# A nanobody against an I42 family protease inhibitor

A phenylalanine sits in a long, charge-rich loop of the target, an I42 family protease inhibitor protein from an unclassified Mesotoga. The binder is a 118-residue nanobody, numbered sequentially along its chain. Every structure and change in binding described here is computed, not measured.

Target sequence: MNTLSVGEIATMELQENGSTGYIWDVKITNPNVVSLIYEGSIFERKFLDDSALVGAPYNVQWVFEAQQPGETVVIFSLRRPWESVHPIQTFAINIAVE

Starting nanobody: QVQLVESGGGLVQAGGSLRLSCVVSGSVPRFLGLGWYRQAPGKQRELVAAILTAGYTGYVDSVKGRFTISKDNAKKTVYLQMNSLKPEDTADYFCNLGIRRSAREEVWGQGTQVTVSS

This is the structural model for those sequences.
């Protein structure tokens, strides 16, 4: 169990490679307890600029903020957004806010 | 700020073709890619095709082999070439930069209407 006080920040960083089409999807089971306040990658290339480097893996960062006392689960699912199949990888983190 | 303008829709007979355009203007921040979505009357908006920053493309099964997404970086434009159109493809079509299913997809344009008659 990961425990936070109201107002505390938790960060998760995961690797993905957009050239495979598999990207992380995130679900918070109780968004009143914990909210997602940032999702992004500081190393992602600009979409519409020419780039000599493609296909390399990169990290995506998620920042969560504890909103109110309670418990929630944050579920990460690695999938292609256009496919209606089970994710190829999932995991969950349990958060208790005090 | 980023603006997205869809165009290229219209009325077409089944079996026909259309090419949709999504012009991206303003300050384009770092992001993963762009998706084309569609919304038929009374239904939720659904992802149809996506093109990622790394150049990977993906399609839902109902359009695979018929639709092609591409981009022209110099024109800051993303295209959806739609061939072998069916009445089931009738919908409003939208482009959007947020292809993750997180709660961060907040800005949509007016869309472009595609009507496929039998």
């Amino acid at each position: 169990m990961n425990t936070l006080s109201v107002g505390e920040i938790a960060t998760m960083e995961l690797q993905e490679n957009g050239s495979t089409g598999y990207i992380w999807d995130v679900k918070i089971t109780n968004p009143n307890v914990v909210s997602l306040i940032y999702e992004g990658s500081i190393f992602e290339r600009k979409f519409l600029d020419d780039s000599a480097l493609v296909g390399a893996p990169y990290n995506v960062q998620w920042v969560f903020e504890a909103q109110q006392p309670g418990e929630t689960v944050v579920i990460f699912s690695l999938r292609r957004p256009w496919e209606s199949v089970h994710p190829i990888q999932t995991f969950a983190i349990n958060i208790a806010v005090e | 700020q980023v603006q997205l303008v869809e165009s290229g829709g219209g009325l077409v007979q089944a079996g026909g073709s259309l090419r949709l355009s999504c012009v991206v203007s303003g300050s384009v921040p770092r992001f993963l890619g762009l998706g084309w979505y569609r919304q038929a009357p009374g239904k939720q908006r659904e992802l149809v095709a996506a093109i990622l920053t790394a150049g990977y493309t993906g399609y839902v099964d109902s359009v695979k082999g018929r639709f092609t997404i591409s981009k022209d970086n110099a024109k800051k434009t993303v295209y959806l070439q739609m061939n072998s159109l069916k009445p089931e493809d009738t919908a409003d079509y939208f482009c959007n930069l947020g292809i993750r299913r997180s709660a961060r997809e907040e800005v949509w344009g007016q869309g472009t209407q595609v009507t496929v008659s039998s």

Mutations always refer to the binder, and each variant is built on the template, the best design so far.

## Positions across the CDRs

In silico, the affinity of the I99F variant declines relative to the starting template. This CDR3 mutation replaces a branched aliphatic side chain with an aromatic ring. Neither design docks convincingly, so no contact explains the decline.

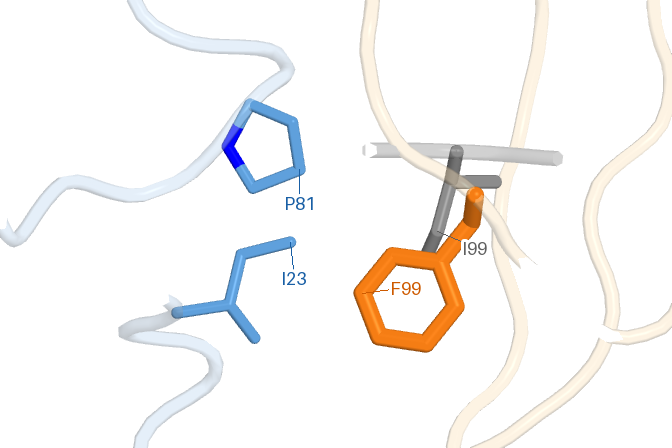
I99F near target Ile23 and Pro81, with the old side chain gray, the new one orange and target residues blue. Throughout, dashed lines are the polar contacts of just the one model drawn; a bond that most other predictions lack is treated as absent in the text.

For the Y56V and G58S variant, the predicted strength of binding shrinks. CDR2 loses an aromatic ring and a flexible glycine together. The placement remains uncertain, and their effects cannot be separated.

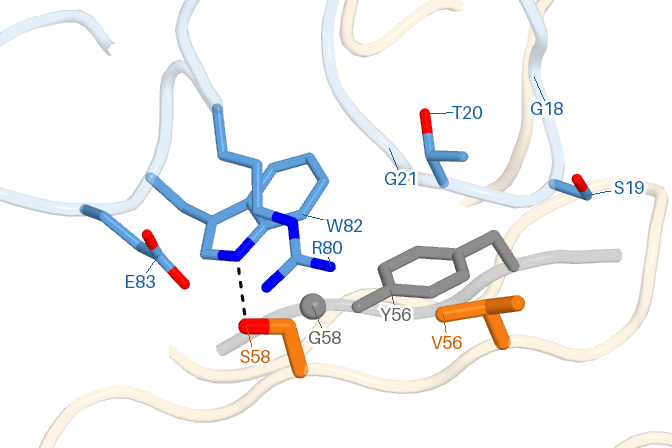
Y56V and G58S with target Gly18 to Gly21, Arg80, Trp82 and Glu83.

The binder with L34E and A50R is predicted to underperform the template. Charges replace nonpolar side chains in CDR1 and CDR2. They could be costly to bury, but there is no dependable complex to support that inference.

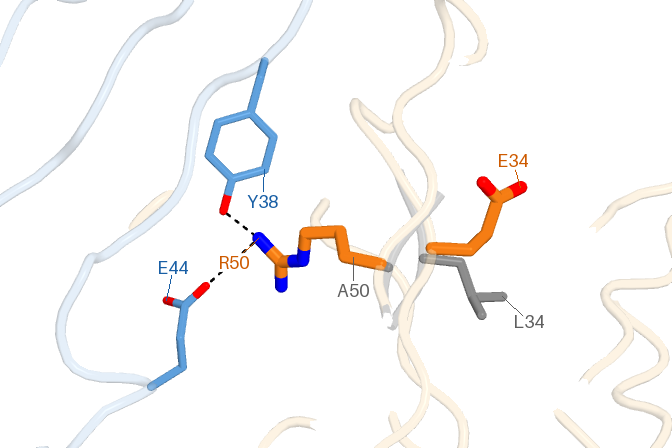
L34E and A50R near target Tyr38 and Glu44, with the old binder laid onto the new pose.

Under P29S and T53S, interaction with the target is expected to be favoured, and a credible pose emerges. In CDR1, Ser29 grazes target Arg45 and Lys46, while Ser53 in CDR2 rests against target Phe47. Removing proline may let CDR1 adjust, although either mutation could be responsible. This variant becomes the template.

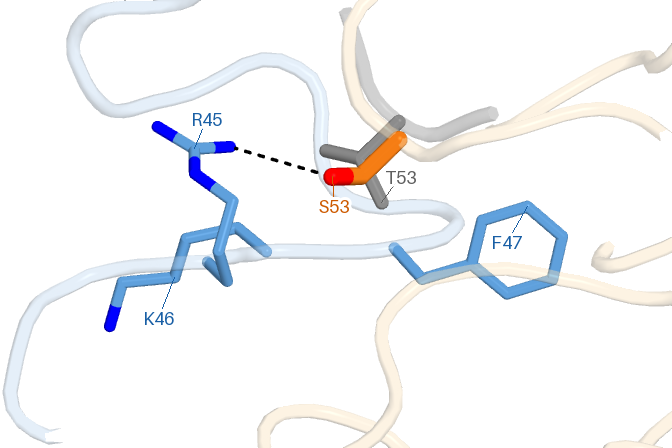
T53S with target Arg45, Lys46 and Phe47.

## The target's strands and neighbouring loops

If R30V were made, the prediction is that binding would be severely compromised. Arg30 in CDR1 only brushes target Tyr38, Glu39, Gly40 and Arg45, yet the valine variant has no reliable placement. Such light contacts do not explain the loss, though a positive charge may suit this acidic neighbourhood.

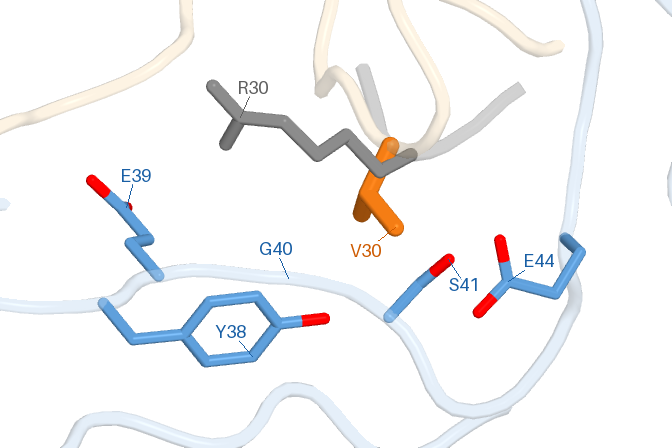
R30V with target Tyr38 to Ser41 and Glu44.

With G33D and Y56F, computed affinity falls far below the template's. Gly33 in CDR1 just reaches target Phe47. Tyr56 lies against target Ser19, Thr20, Gly21 and Trp82 and hydrogen-bonds to Arg80. The variant loses its defined pose, perhaps from adding a charge near an aromatic ring, removing the tyrosine hydroxyl, or both.

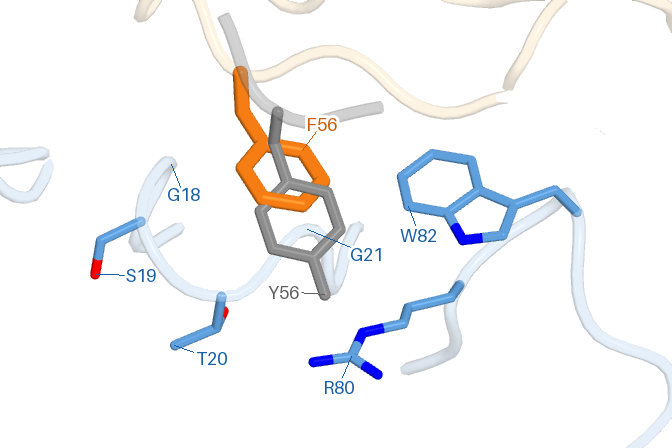
Y56F with target Gly18 to Gly21, Arg80 and Trp82.

For G33L and S102A, modelled binding weakens. Gly33, near target Phe47, gains bulk. Ser102 in CDR3, which lightly touches target Asp25, Val26, Leu36 and Glu39, loses its hydroxyl. No trustworthy pose remains, and neither mutation can be singled out.

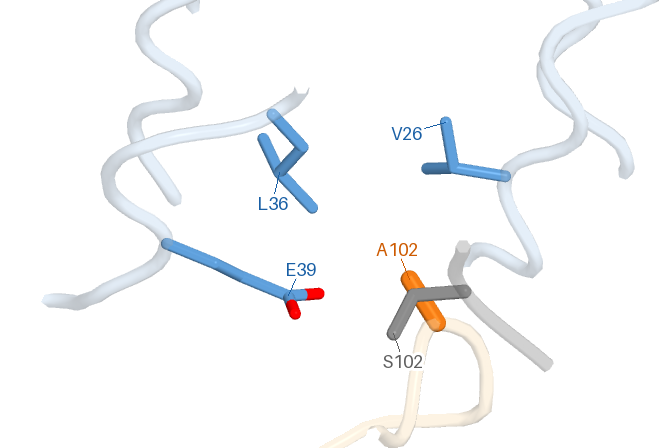
S102A with target Val26, Leu36 and Glu39.

The binder with S102G alone is expected to bind less well than the template, and its docking becomes uncertain. Serine's contacts with the target are light, but the result suggests that this position benefits from a side chain or from a less flexible backbone.

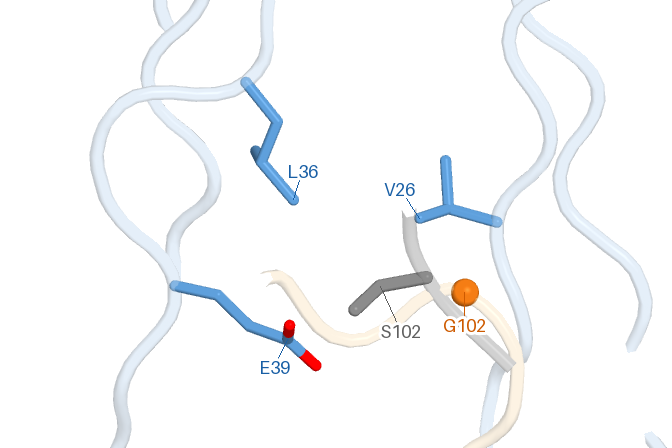
S102G with target Val26, Leu36 and Glu39.

Under Y56F and R101K, the modelled interaction is disfavoured and the pose is unresolved. Arg101 in CDR3 packs against target Asp25, with a salt bridge and a backbone hydrogen bond, although it also lies near the like-charged target Arg79. Lysine keeps the charge but offers fewer hydrogen-bonding geometries. Phe56, meanwhile, cannot make tyrosine's bond to target Arg80, so either change may matter.

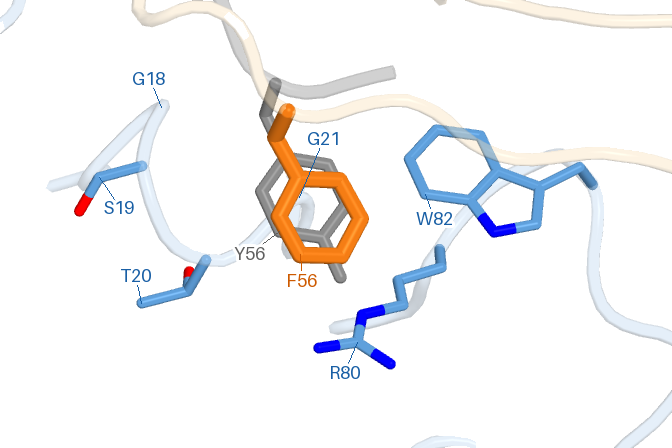
Y56F with target Gly18 to Gly21, Arg80 and Trp82.

Making Y56L alone would probably compromise binding, according to the model, which no longer places the binder reliably. Leucine has neither a flat ring to lay against target Ser19 to Gly21 and Trp82 nor a hydroxyl for Arg80. Hydrophobicity alone seems insufficient here.

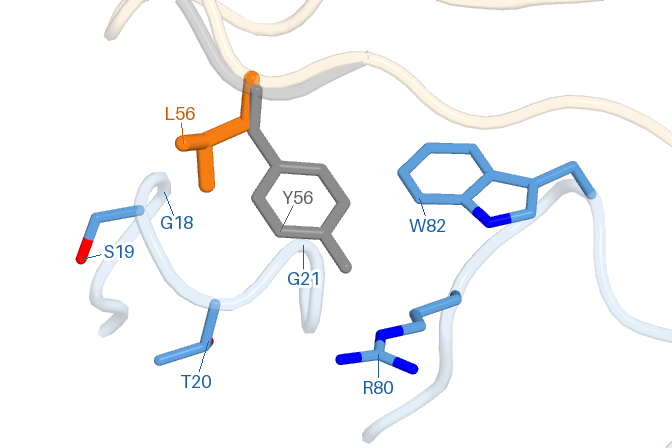
Y56L laid onto the earlier design's pose, with target Gly18 to Gly21, Arg80 and Trp82.

In silico, the affinity of the L34T and R104H variant drops sharply, and no dependable pose is found. Leu34 in CDR1 packs against target Phe47, and Arg104 in CDR3 skims target Glu39. Threonine offers less nonpolar surface and histidine is mostly uncharged, so both are plausible contributors.

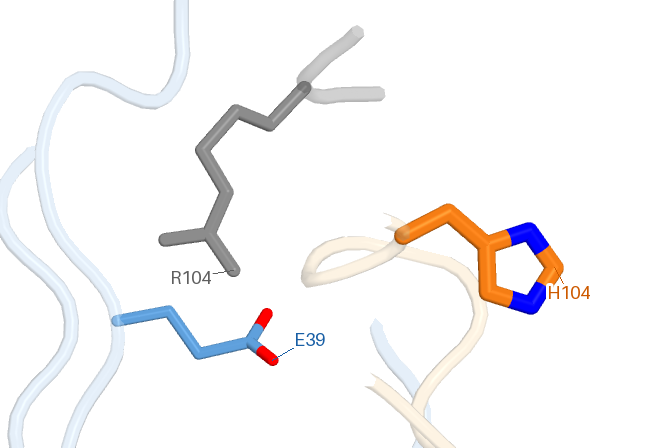
R104H laid onto the earlier design's pose, with target Glu39.

For G33M and S102T, the predicted strength of binding grows greatly, and the pose shifts. Where Gly33 grazes target Phe47, Met33 packs against target Pro81. Thr102 turns serine's light touches into packing with target Val26, Ile28 and Leu36. It also hydrogen-bonds to Glu39 and Trp62, with a further backbone bond to Glu39. Threonine's methyl and hydroxyl seem well matched to this mixed surface, though the two mutations share the credit.

Elsewhere, binder Arg30 gains packing and a salt bridge with target Glu44. Binder Val24 moves from target Leu48 to Phe47, which binder Ile51 and Ser53 no longer pack against. This variant becomes the template.

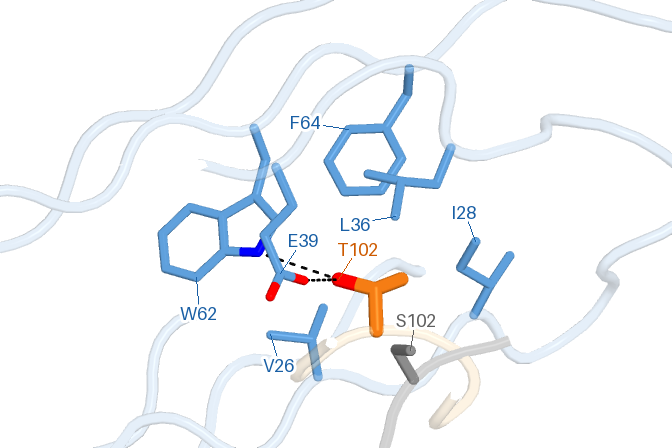
S102T with target Val26, Ile28, Leu36, Glu39, Trp62 and Phe64.

## Around target Phe47, Trp82 and Asp25

The binder with F31Y and Y56L is predicted to fall far short of the template, and it docks differently. Phe31 in CDR1 packs against target Lys46 and Phe47, whereas Tyr31 makes no persistent contact. Position 56 leaves the Trp82 patch and its Arg80 bond, and the leucine lands on target Asn2, Leu4, Ile93 and Ile95. Y56L is unfavourable alone on the previous template, so the cost of F31Y is unclear.

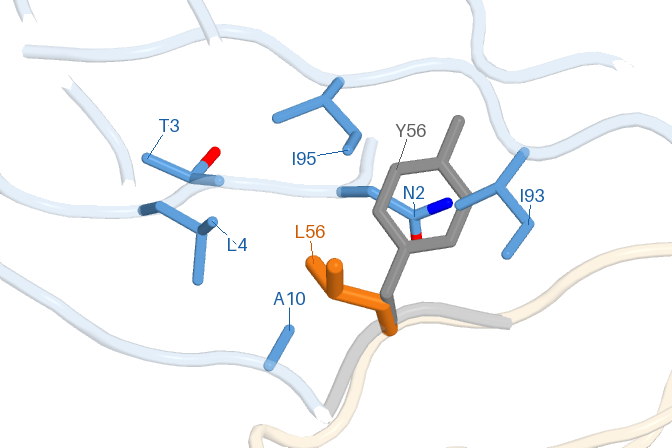
Y56L with target Asn2 to Leu4, Ala10, Ile93 and Ile95, with the old binder laid onto the new pose.

Under A54G and Y56L, interaction is expected to be strongly disfavoured, with no settled pose. Ala54 in CDR2 rests on target Gly18 and Ser19, next to the surface Tyr56 covers. Removing both methyl and ring probably strips the packing from this short target helix, but alanine's share is unknown.

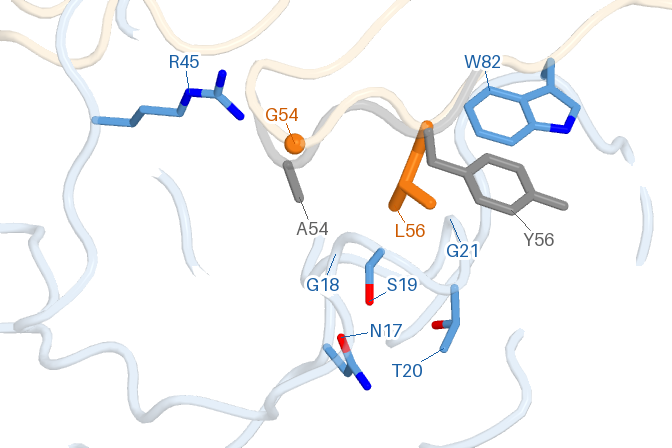
A54G and Y56L laid onto the earlier design's pose, with target Asn17 to Gly21, Arg45 and Trp82.

If L52T were made, modelled binding would be badly compromised. Leu52 in CDR2 sits against target Gly21, Ile23 and Trp82, while the threonine variant cannot be placed with confidence. A shorter, polar side chain probably fills this hydrophobic patch poorly.

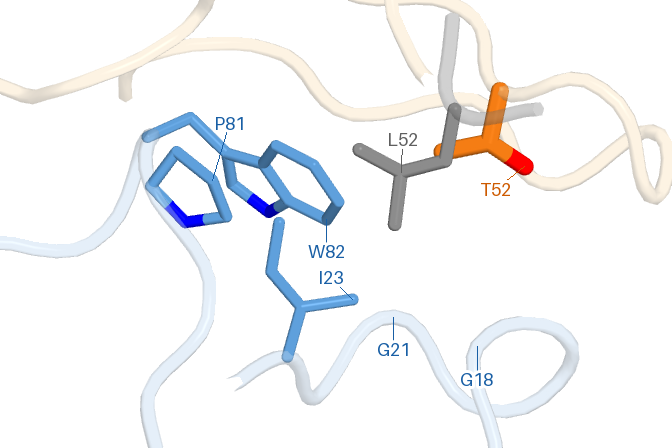
L52T laid onto the earlier design's pose, with target Gly18, Gly21, Ile23, Pro81 and Trp82.

With L32F and L52V, computed affinity declines steeply. Phe32 in CDR1 packs against target Ile23, as leucine does. Val52 keeps target Ile23 and Trp82 but trades Gly21 for Pro81. Further away, binder Val28 loses target Phe47, and binder Arg101 loses a backbone-to-backbone hydrogen bond with target Val26. Both mutations preserve hydrophobicity, which suggests that shape matters at one or both positions.

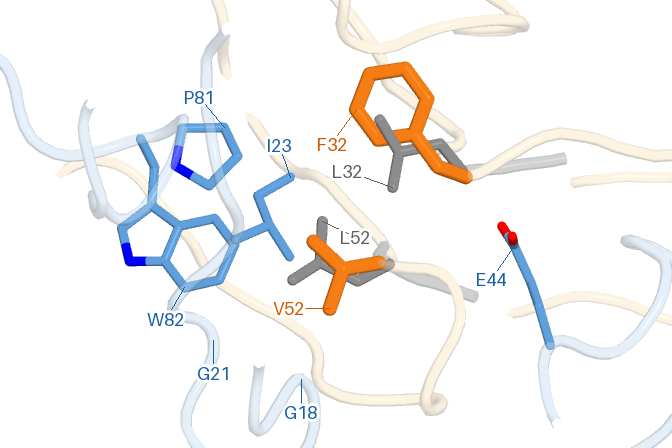
L32F and L52V with target Gly18, Gly21, Ile23, Glu44, Pro81 and Trp82.

For G98R, the predicted strength of binding grows. Gly98 in CDR3 has no lasting contact, but arginine forms a salt bridge with target Asp25, the likely source of the gain. Framework Lys71 and Asn73 also gain hydrogen bonds to the backbones of target Phe47 and Asp49, respectively. This variant becomes the template.

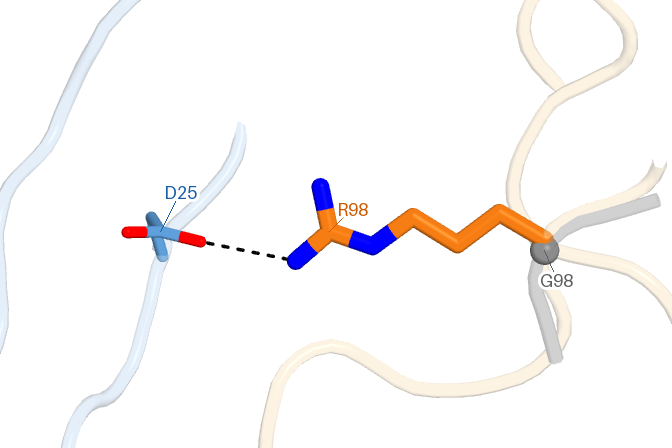
G98R with target Asp25.

The binder with S29Y and L52T is expected to underperform the template by a wide margin, and its pose is unreliable. Ser29 only brushes target Arg45, Lys46 and Phe47, while Leu52 packs against target Gly21, Ile23 and Trp82. L52T alone is very costly on the previous template, so this says little about Tyr29.

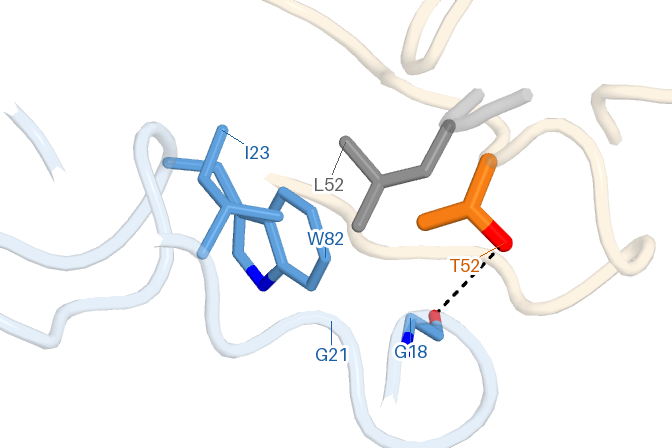
L52T with target Gly18, Gly21, Ile23 and Trp82.

## What the target asks of a binder

The best design carries P29S, G33M, T53S, G98R and S102T. It has a confidently modelled interface and is predicted to bind far better than the start.

Final nanobody: QVQLVESGGGLVQAGGSLRLSCVVSGSVSRFLMLGWYRQAPGKQRELVAAILSAGYTGYVDSVKGRFTISKDNAKKTVYLQMNSLKPEDTADYFCNLRIRRTAREEVWGQGTQVTVSS

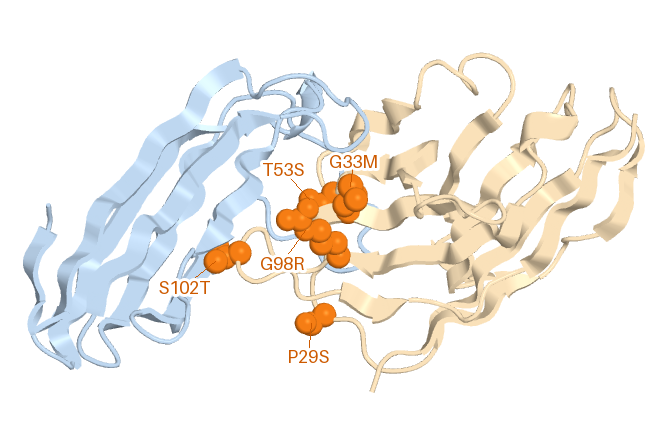
The final complex, with the target pale blue, the binder pale orange and side chains that differ from the start as orange spheres.

The predictions favour nonpolar packing on two patches. Target Phe47 is surrounded by binder Val28, Phe31 and Leu34, with framework Val24, Lys71 and Val78. Target Ile23, Pro81 and Trp82 are covered by binder Leu32, Met33, Ala50 and Leu52, with framework Leu47 and Val60. Beside them, binder position 56 is best served by tyrosine, with a ring for packing and a hydroxyl for target Arg80.

The target's acidic residues favour arginines: binder Arg30 pairs with Glu44, Arg98 with Asp25, and Arg101 with Glu16 and Glu39. Binder position 102 suits threonine, which can both pack and hydrogen-bond against the target's strands.

The clearest things to avoid, as modelled, are threonine for Leu52, valine for Arg30, leucine for Tyr56 and glycine at 102, each unfavourable on its own. Even conservative swaps deserve caution at positions 52 and 56, though that evidence comes from paired mutations.